The target is an archaeal SCP2 domain-containing protein: MGQKSGGRKMSGLKTFLEELTKKINEKALNLVKEWIGDKYHGKIIEFEVGDIKGMQKAYHIVFTKKGAKFKEGEYPSPDLIYRSDEETLKGVLAGKIPEKEVRKTWKLIIMGDAHEMDPFSHIVATALKG

The starting binder is a 124-residue nanobody: EVQLLESGGGEVQPGGSLRLSCAASGFTSSYSGDSWYRQAPGKQREWVSYITDDGTTDYAESVKGRFTISRDNAKNTLYLQMSSLRAEDTAVYYCAKLEPARGGGDEYTYSEVWGQGTLVTVKP

The predicted pose of the binder on its target:
Amino acid sequence: MGQKSGGRKMSGLKTFLEELTKKINEKALNLVKEWIGDKYHGKIIEFEVGDIKGMQKAYHIVFTKKGAKFKEGEYPSPDLIYRSDEETLKGVLAGKIPEKEVRKTWKLIIMGDAHEMDPFSHIVATALKG
Amino acid sequence: EVQLLESGGGEVQPGGSLRLSCAASGFTSSYSGDSWYRQAPGKQREWVSYITDDGTTDYAESVKGRFTISRDNAKNTLYLQMSSLRAEDTAVYYCAKLEPARGGGDEYTYSEVWGQGTLVTVKP
């Protein structure tokens, strides 16, 4: 019943990431191809629900020259990891929560290769623009 | 490259105490987060305690009141003081450090570095 109401507050992180992946393929595929270049392997961005103590669950998006694919679960060696609670992850990705504020207080933990952050953020921002 | 070296493990009687140390070598940053984990035989690795760069600490419920995490930033050494030890505390203890990653120019993007572990055995 609540999913048909006009008030949408309950989209979980899994659903959000699935929709984001589709929008990336629809609106930002050229940026993905530019980011990946001629690399044999793709790039993996992982999203972990958790805090400094560890994680409860994980999702990842695999980026290749063919686009983005959403997957559940951990990846053994992701290029970049975003760890936080679900609302913070969605808010940061959607540009509604200031990333730097939540990083300074350990509310959002980013691990991996910092060189990947700007290209990834640009792709997400492009995908989510109206 | 940061490397972590644990020491202080060993055998101890129930009710006894041990102090674990984790010395960090290499370049380190004031924006790090430091943790202890443990892994008992046949079980998943579990979090024990952390201390953040501003000195905030927290502990797993199973060790609260018995274990104390501390850090000496001048020596780049993390400690775990364990008291009132029980058989269920038997495990390999690992330190882990979230250290700013090399490159990228961002002080809040981390690399997770782990020690090799030190065995604590609490006799039956």

The target site combines a strand (I109 to M111), loop residues (I52, K53, W106, G112) and helical residues (R103, A114, H115, M117, D118). At the start, the binder's CDR3 lies along the strand and reaches the helices, while CDR2 and the framework meet the loops. Numbering is sequential along each chain and follows no antibody scheme.

All structures and binding outcomes here are computed rather than measured. Each step is compared with the baseline, the best design so far.

Problem: Is the variant with Y31V in CDR1 and Y110I in CDR3 predicted to strengthen or weaken binding?

Solution: It is predicted to weaken it. Binder Y31 only grazes target W106, whereas binder Y110 rests against that tryptophan and forms backbone hydrogen bonds with target I110 and G112. The variant has no reliable pose. Losing Y110 seems the likelier cause, but this step cannot separate the mutations.

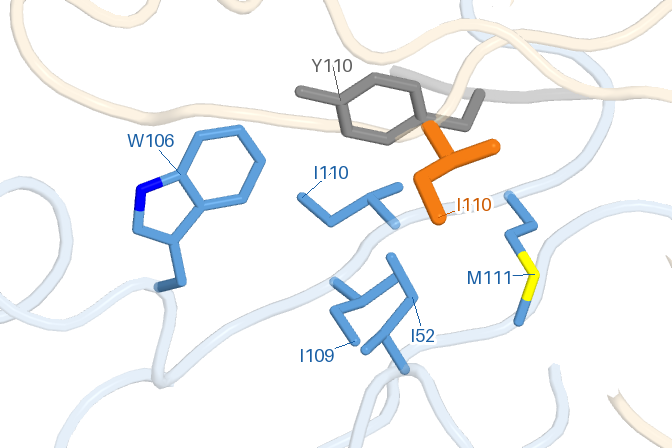
Y110I near target W106, I109 and I110, with the old side chain gray, the new one orange and target residues blue. In every panel, a dashed line is a polar contact in that particular model; the description keeps to bonds found in a majority of the models.

Problem: With D106L in CDR3, is the binder expected to become less sticky toward the target?

Solution: Yes, it is expected to be less sticky. Binder D106 forms a salt bridge with target R103, which uncharged leucine cannot do. The variant cannot be placed with confidence, suggesting that the charge pair helps hold the starting loop.

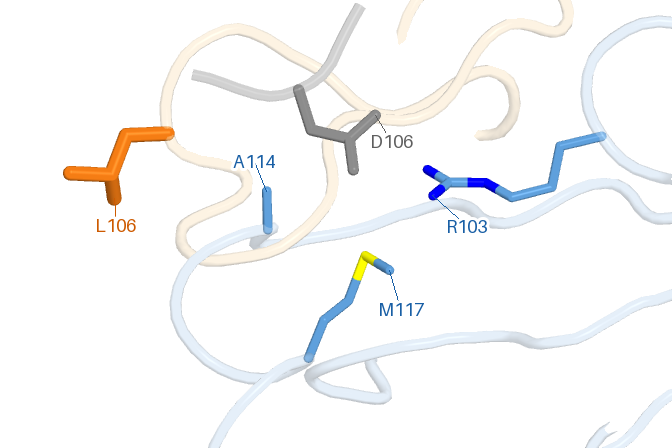
D106L laid onto the earlier pose, beside target R103, A114 and M117.

Problem: Is Y110S a predicted upgrade over the baseline for binding?

Solution: No, it is a predicted downgrade, with an uncertain pose. Serine could in principle keep the backbone hydrogen bonds to target I110 and G112, so the likely loss is the tyrosine ring against target W106.

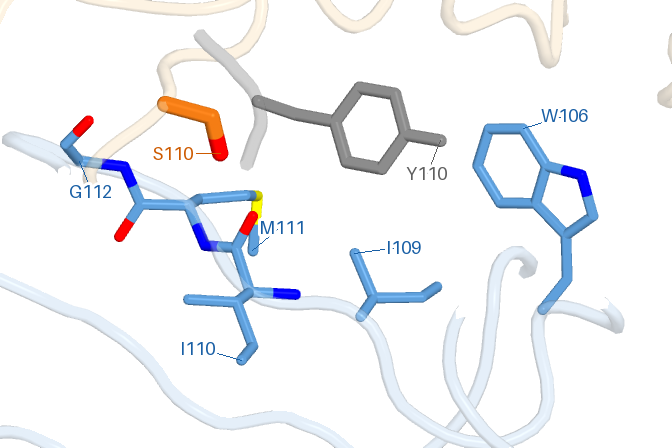
Y110S overlaid on the earlier pose, with target W106, I110 and G112.

Problem: True or false: the D58A variant, mutated in CDR2, is predicted to outperform the baseline in binding.

Solution: False, it is predicted to underperform. Binder D58 makes only glancing contact with target K53, and the alanine variant has no dependable pose. Attraction between the acid and the lysine may matter, but so faint a contact does not establish a cause.

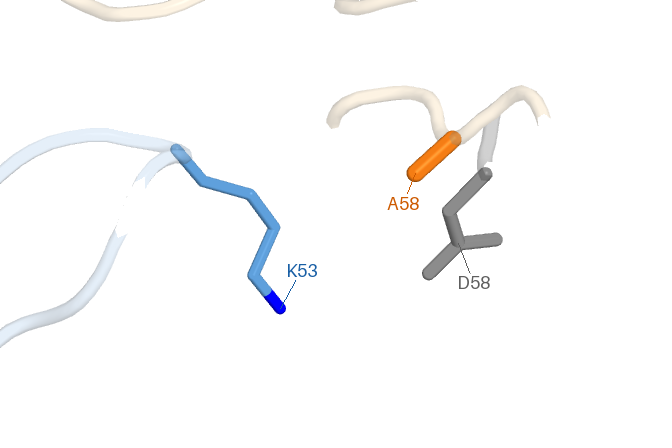
D58A beside target K53.

Problem: Is L98I in CDR3 predicted to strengthen or weaken binding?

Solution: It is predicted to weaken it. Binder L98 nestles against target W106 and M111, while the variant finds no convincing fit. Isoleucine is similarly hydrophobic but branches closer to the backbone, so shape probably matters here.

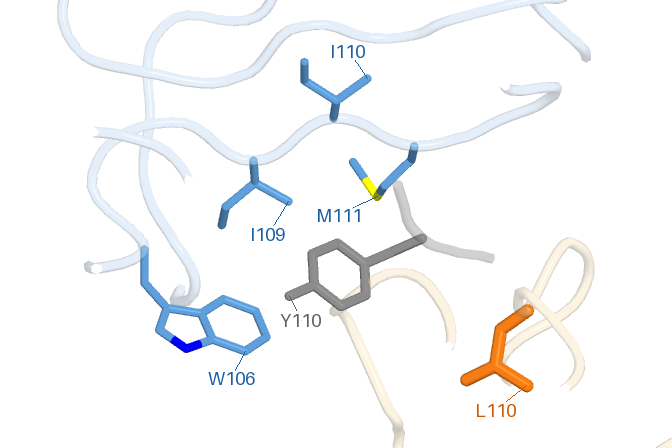
L98I among target I52, W106, I109 and M111.

Problem: Does Y110L make the modelled binder less sticky?

Solution: Yes, it is modelled as less sticky, and its placement is uncertain. Leucine is nonpolar but lacks the flat ring that tyrosine sets against target W106. Hydrophobicity alone appears insufficient.

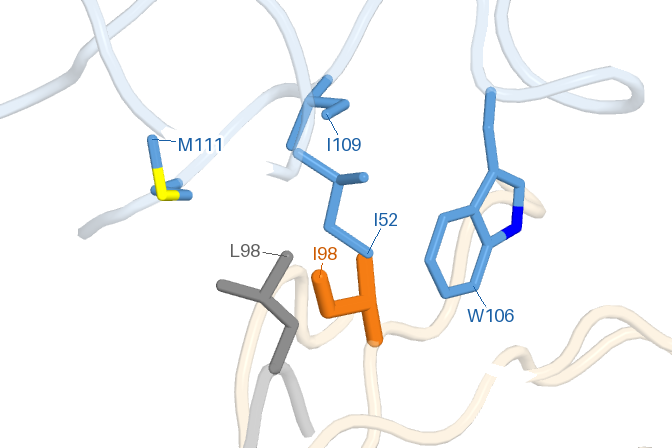
Y110L laid onto the earlier pose, near target W106, I109, I110 and M111.

Problem: Is A101Q with Y110K, both in CDR3, an expected upgrade for binding?

Solution: No, it is an expected downgrade. Binder A101 has no lasting target contact, while lysine replaces the ring beside target W106 with a flexible, charged chain. No trustworthy pose emerges. The result fits the other Y110 mutations, although A101Q may contribute.

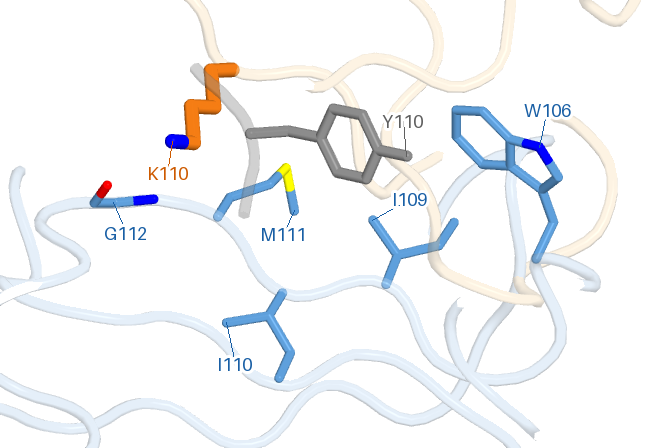
Y110K superimposed on the earlier pose, near target W106, I110 and G112.

Problem: True or false: combining L98I and D106S is predicted to beat the baseline in binding.

Solution: False, it is predicted to fall short, with no settled pose. The pair reshapes the side chain facing target W106 and M111 and removes the acid that pairs with target R103. L98I is unfavorable alone, so the share of D106S is unknown. The starting design remains the baseline.

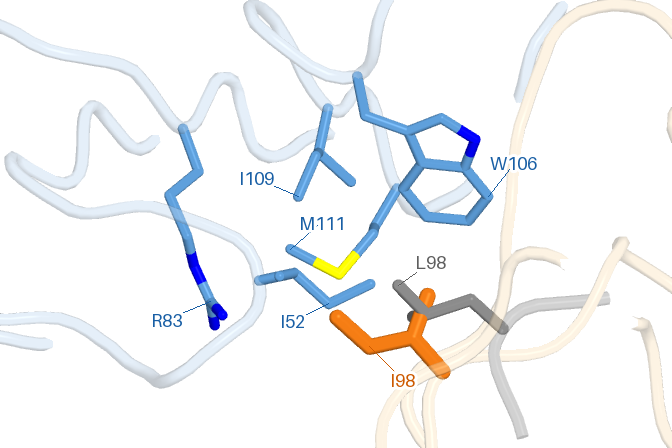
L98I with target I52, R83, W106, I109 and M111.

Problem: Is G104P in CDR3 predicted to strengthen or weaken binding?

Solution: It is predicted to strengthen it. Binder G104 has no consistent partner, whereas proline sits against target H115. Its ring adds nonpolar surface and restricts the backbone, which may steady the loop. Target R103 loses its salt bridge to binder D106 and its hydrogen bond to binder T109, so these seem dispensable in the new arrangement. G104P joins the baseline.

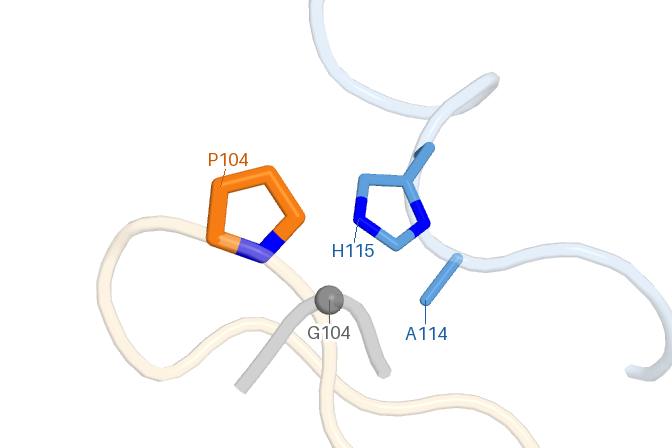
G104P beside target A114 and H115.

Problem: With E107S in CDR3, is the binder expected to become less sticky?

Solution: No, it is expected to become far stickier. Binder E107 lies against target M117 but brings its negative charge close to target E99 and D118. Serine only brushes target A114 and M117, so the gain probably comes from relieving repulsion. E107S is carried forward.

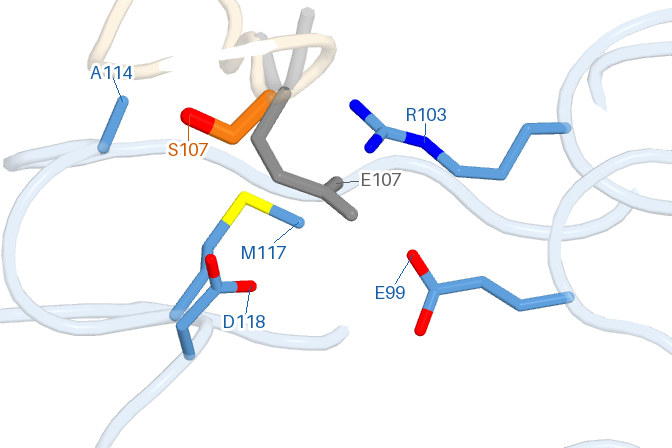
E107S with target E99, A114, M117 and D118.

Problem: Is A101R with S107L a predicted upgrade over the baseline?

Solution: Yes, it is a predicted upgrade. Binder L107 packs against target M117, a natural nonpolar pairing that keeps the position uncharged. Binder A101 lightly touches target A114, but R101 has no stable partner. Binder P104 also gains contact with target A114. The leucine offers the more visible explanation, though neither mutation is tested alone. Both enter the baseline.

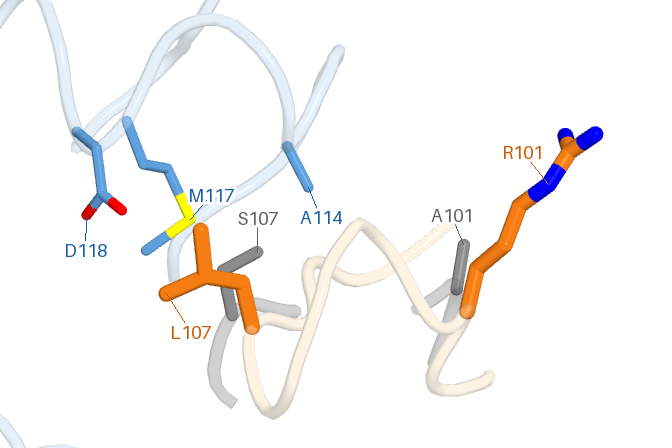
S107L and A101R with target A114, M117 and D118.

Problem: True or false: S32W in CDR1 is predicted to outperform the baseline in binding.

Solution: False, it is predicted to underperform by a wide margin. Binder S32 skims target W106, and tryptophan makes no sustained contact despite its size. Hydrogen bonds also vanish between binder Y37 and the target K53 backbone, and between binder D53 and target W106. The added bulk may shift how the binder sits.

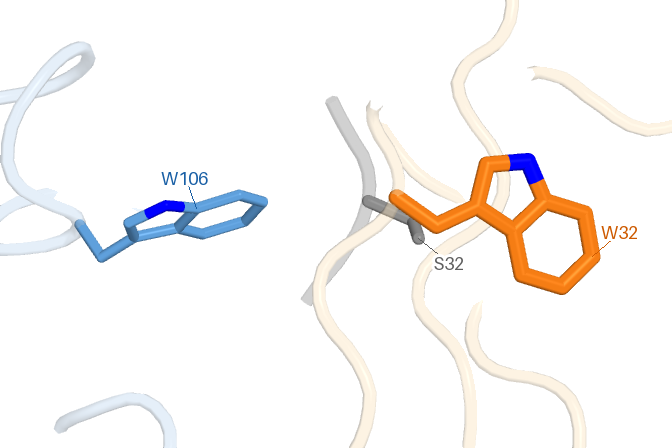
S32W with target W106.

Problem: Is P104M predicted to strengthen or weaken binding?

Solution: It is predicted to weaken it greatly. Proline meets target A114 and H115, while methionine finds no regular partner. Binder L107, Y108 and T109 lose their packing with target M117, R103 and G112, respectively. New contacts from binder L98 to target M111 and binder R101 to target G112 do not compensate. Since glycine and methionine both trail proline, its rigidity plausibly organizes CDR3.

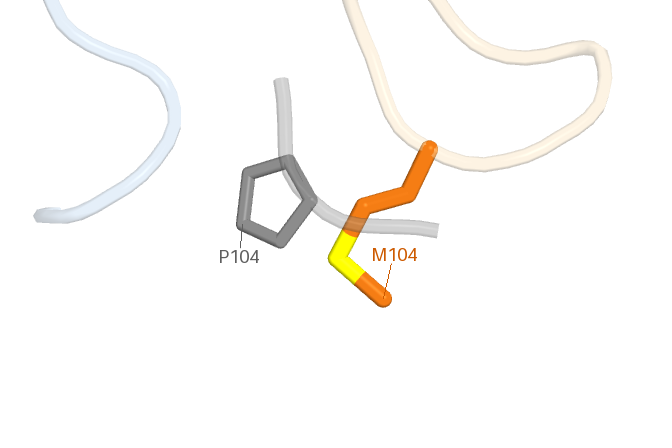
P104M, with the old binder laid onto the new pose.

Problem: With Y50W in CDR2 and T109F in CDR3, does the modelled binder become less sticky?

Solution: Yes, it is modelled as much less sticky. Binder Y50 leans on target I52 and K53. Binder T109 fits among target I110, M111, G112 and A114, and hydrogen-bonds to the G112 backbone. Both replacements are larger, phenylalanine lacks the hydroxyl, and the pose becomes unreliable. Crowding at either position or the missing hydrogen bond could be responsible.

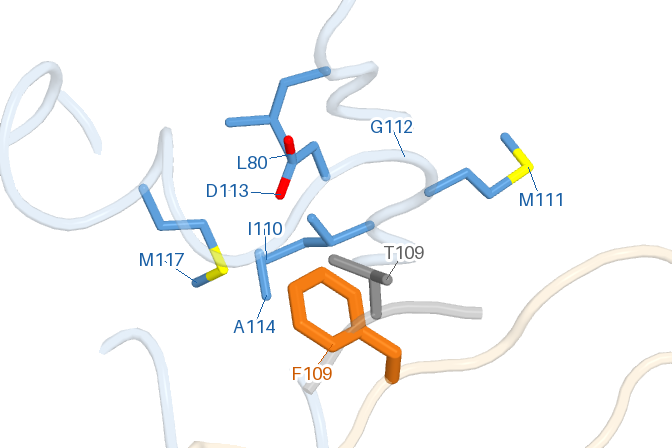
T109F among target L80, I110, M111, G112 and A114.

Problem: Is T52L in CDR2, together with Y110L, an expected upgrade for binding?

Solution: No, a large downgrade is expected. Binder T52 and Y110 both press against target W106, so the pair alters two of its neighbors at once, and no clear pose results. Y110L is unfavorable alone in the starting design, while the effect of T52L remains unresolved.

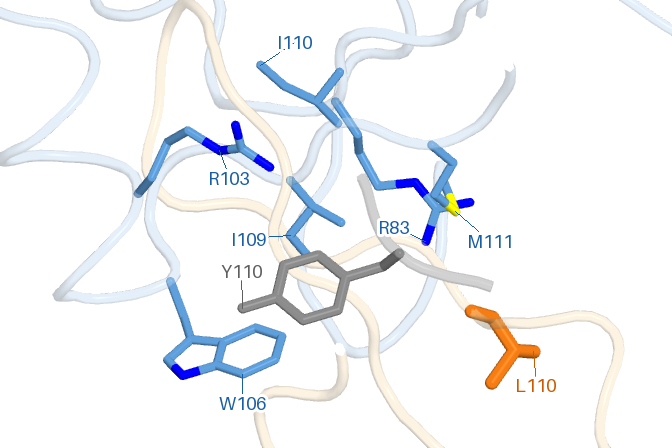
Y110L overlaid on the earlier pose, near target R103, W106 and I110.

Problem: True or false: the Y110D variant is predicted to bind better than the baseline.

Solution: False, it is predicted to bind far worse. Aspartate keeps the backbone hydrogen bond with target I110 and adds a salt bridge to target R103, while binder L107 gains contact with target D118. However, the ring against target W106 is gone, as are the hydrogen bonds from binder Y37 and D53 to target K53 and W106. The new charge pair apparently cannot repay those losses.

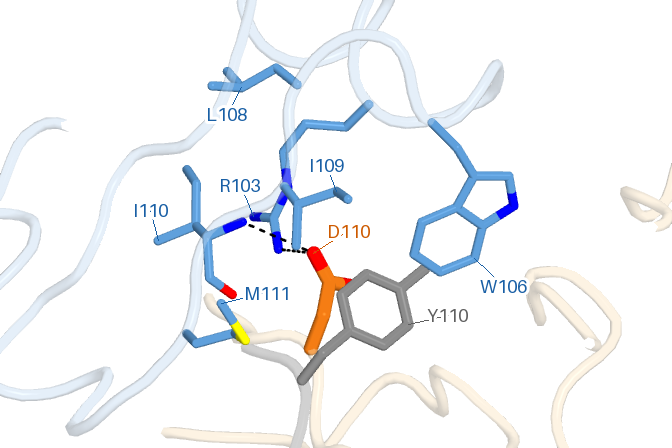
Y110D beside target R103, W106 and I110.

Problem: Is Y110V predicted to strengthen or weaken binding?

Solution: It is predicted to weaken it sharply. The pose is too uncertain to assign new contacts, but short, branched valine probably cannot cover target W106 as tyrosine does. The baseline stands.

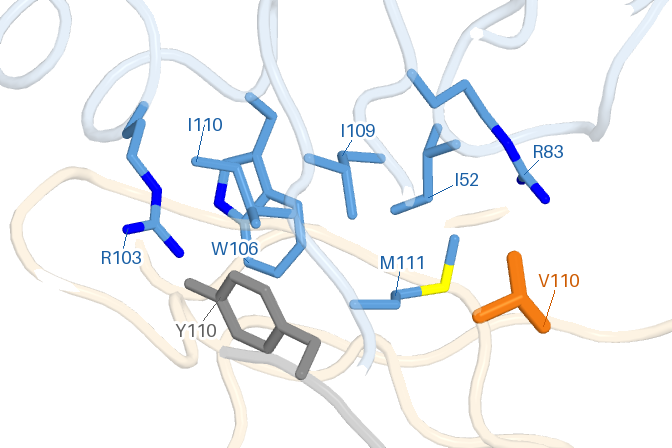
Y110V laid onto the earlier pose, near target R103, W106, I109 and I110.

The best design carries A101R, G104P and E107L, and is predicted to bind far better than the start, with a confidently modelled interface: EVQLLESGGGEVQPGGSLRLSCAASGFTSSYSGDSWYRQAPGKQREWVSYITDDGTTDYAESVKGRFTISRDNAKNTLYLQMSSLRAEDTAVYYCAKLEPRRGPGDLYTYSEVWGQGTLVTVKP

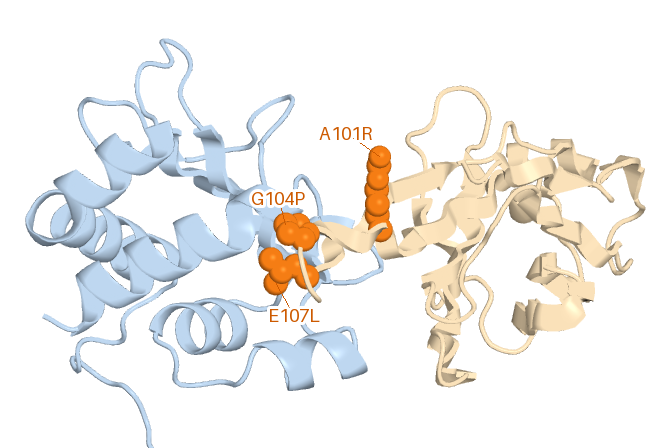
The whole final complex, with the target pale blue, the binder pale orange and side chains that differ from the start as orange spheres.

The predictions favor a binder that surrounds target W106 with T52, D53, L98 and Y110. Leucine is preferred to isoleucine at binder position 98, and tyrosine outranks every replacement tried at 110, although no other aromatic is tested. Binder Y108, T109 and Y110 hold target R103 and the strand region through packing and hydrogen bonds, while binder Y37, W47 and Y50 meet the target loop at I52 and K53.

Facing the target's helical residues, the predictions favor rigid proline at binder position 104 and an uncharged residue at 107, with leucine there in the best design. They disfavor an acid near target E99 and D118, tryptophan at binder position 32, and enlarging binder positions 50 and 109 together. They also favor keeping the binder's acids D58 and D106, at least in the starting design.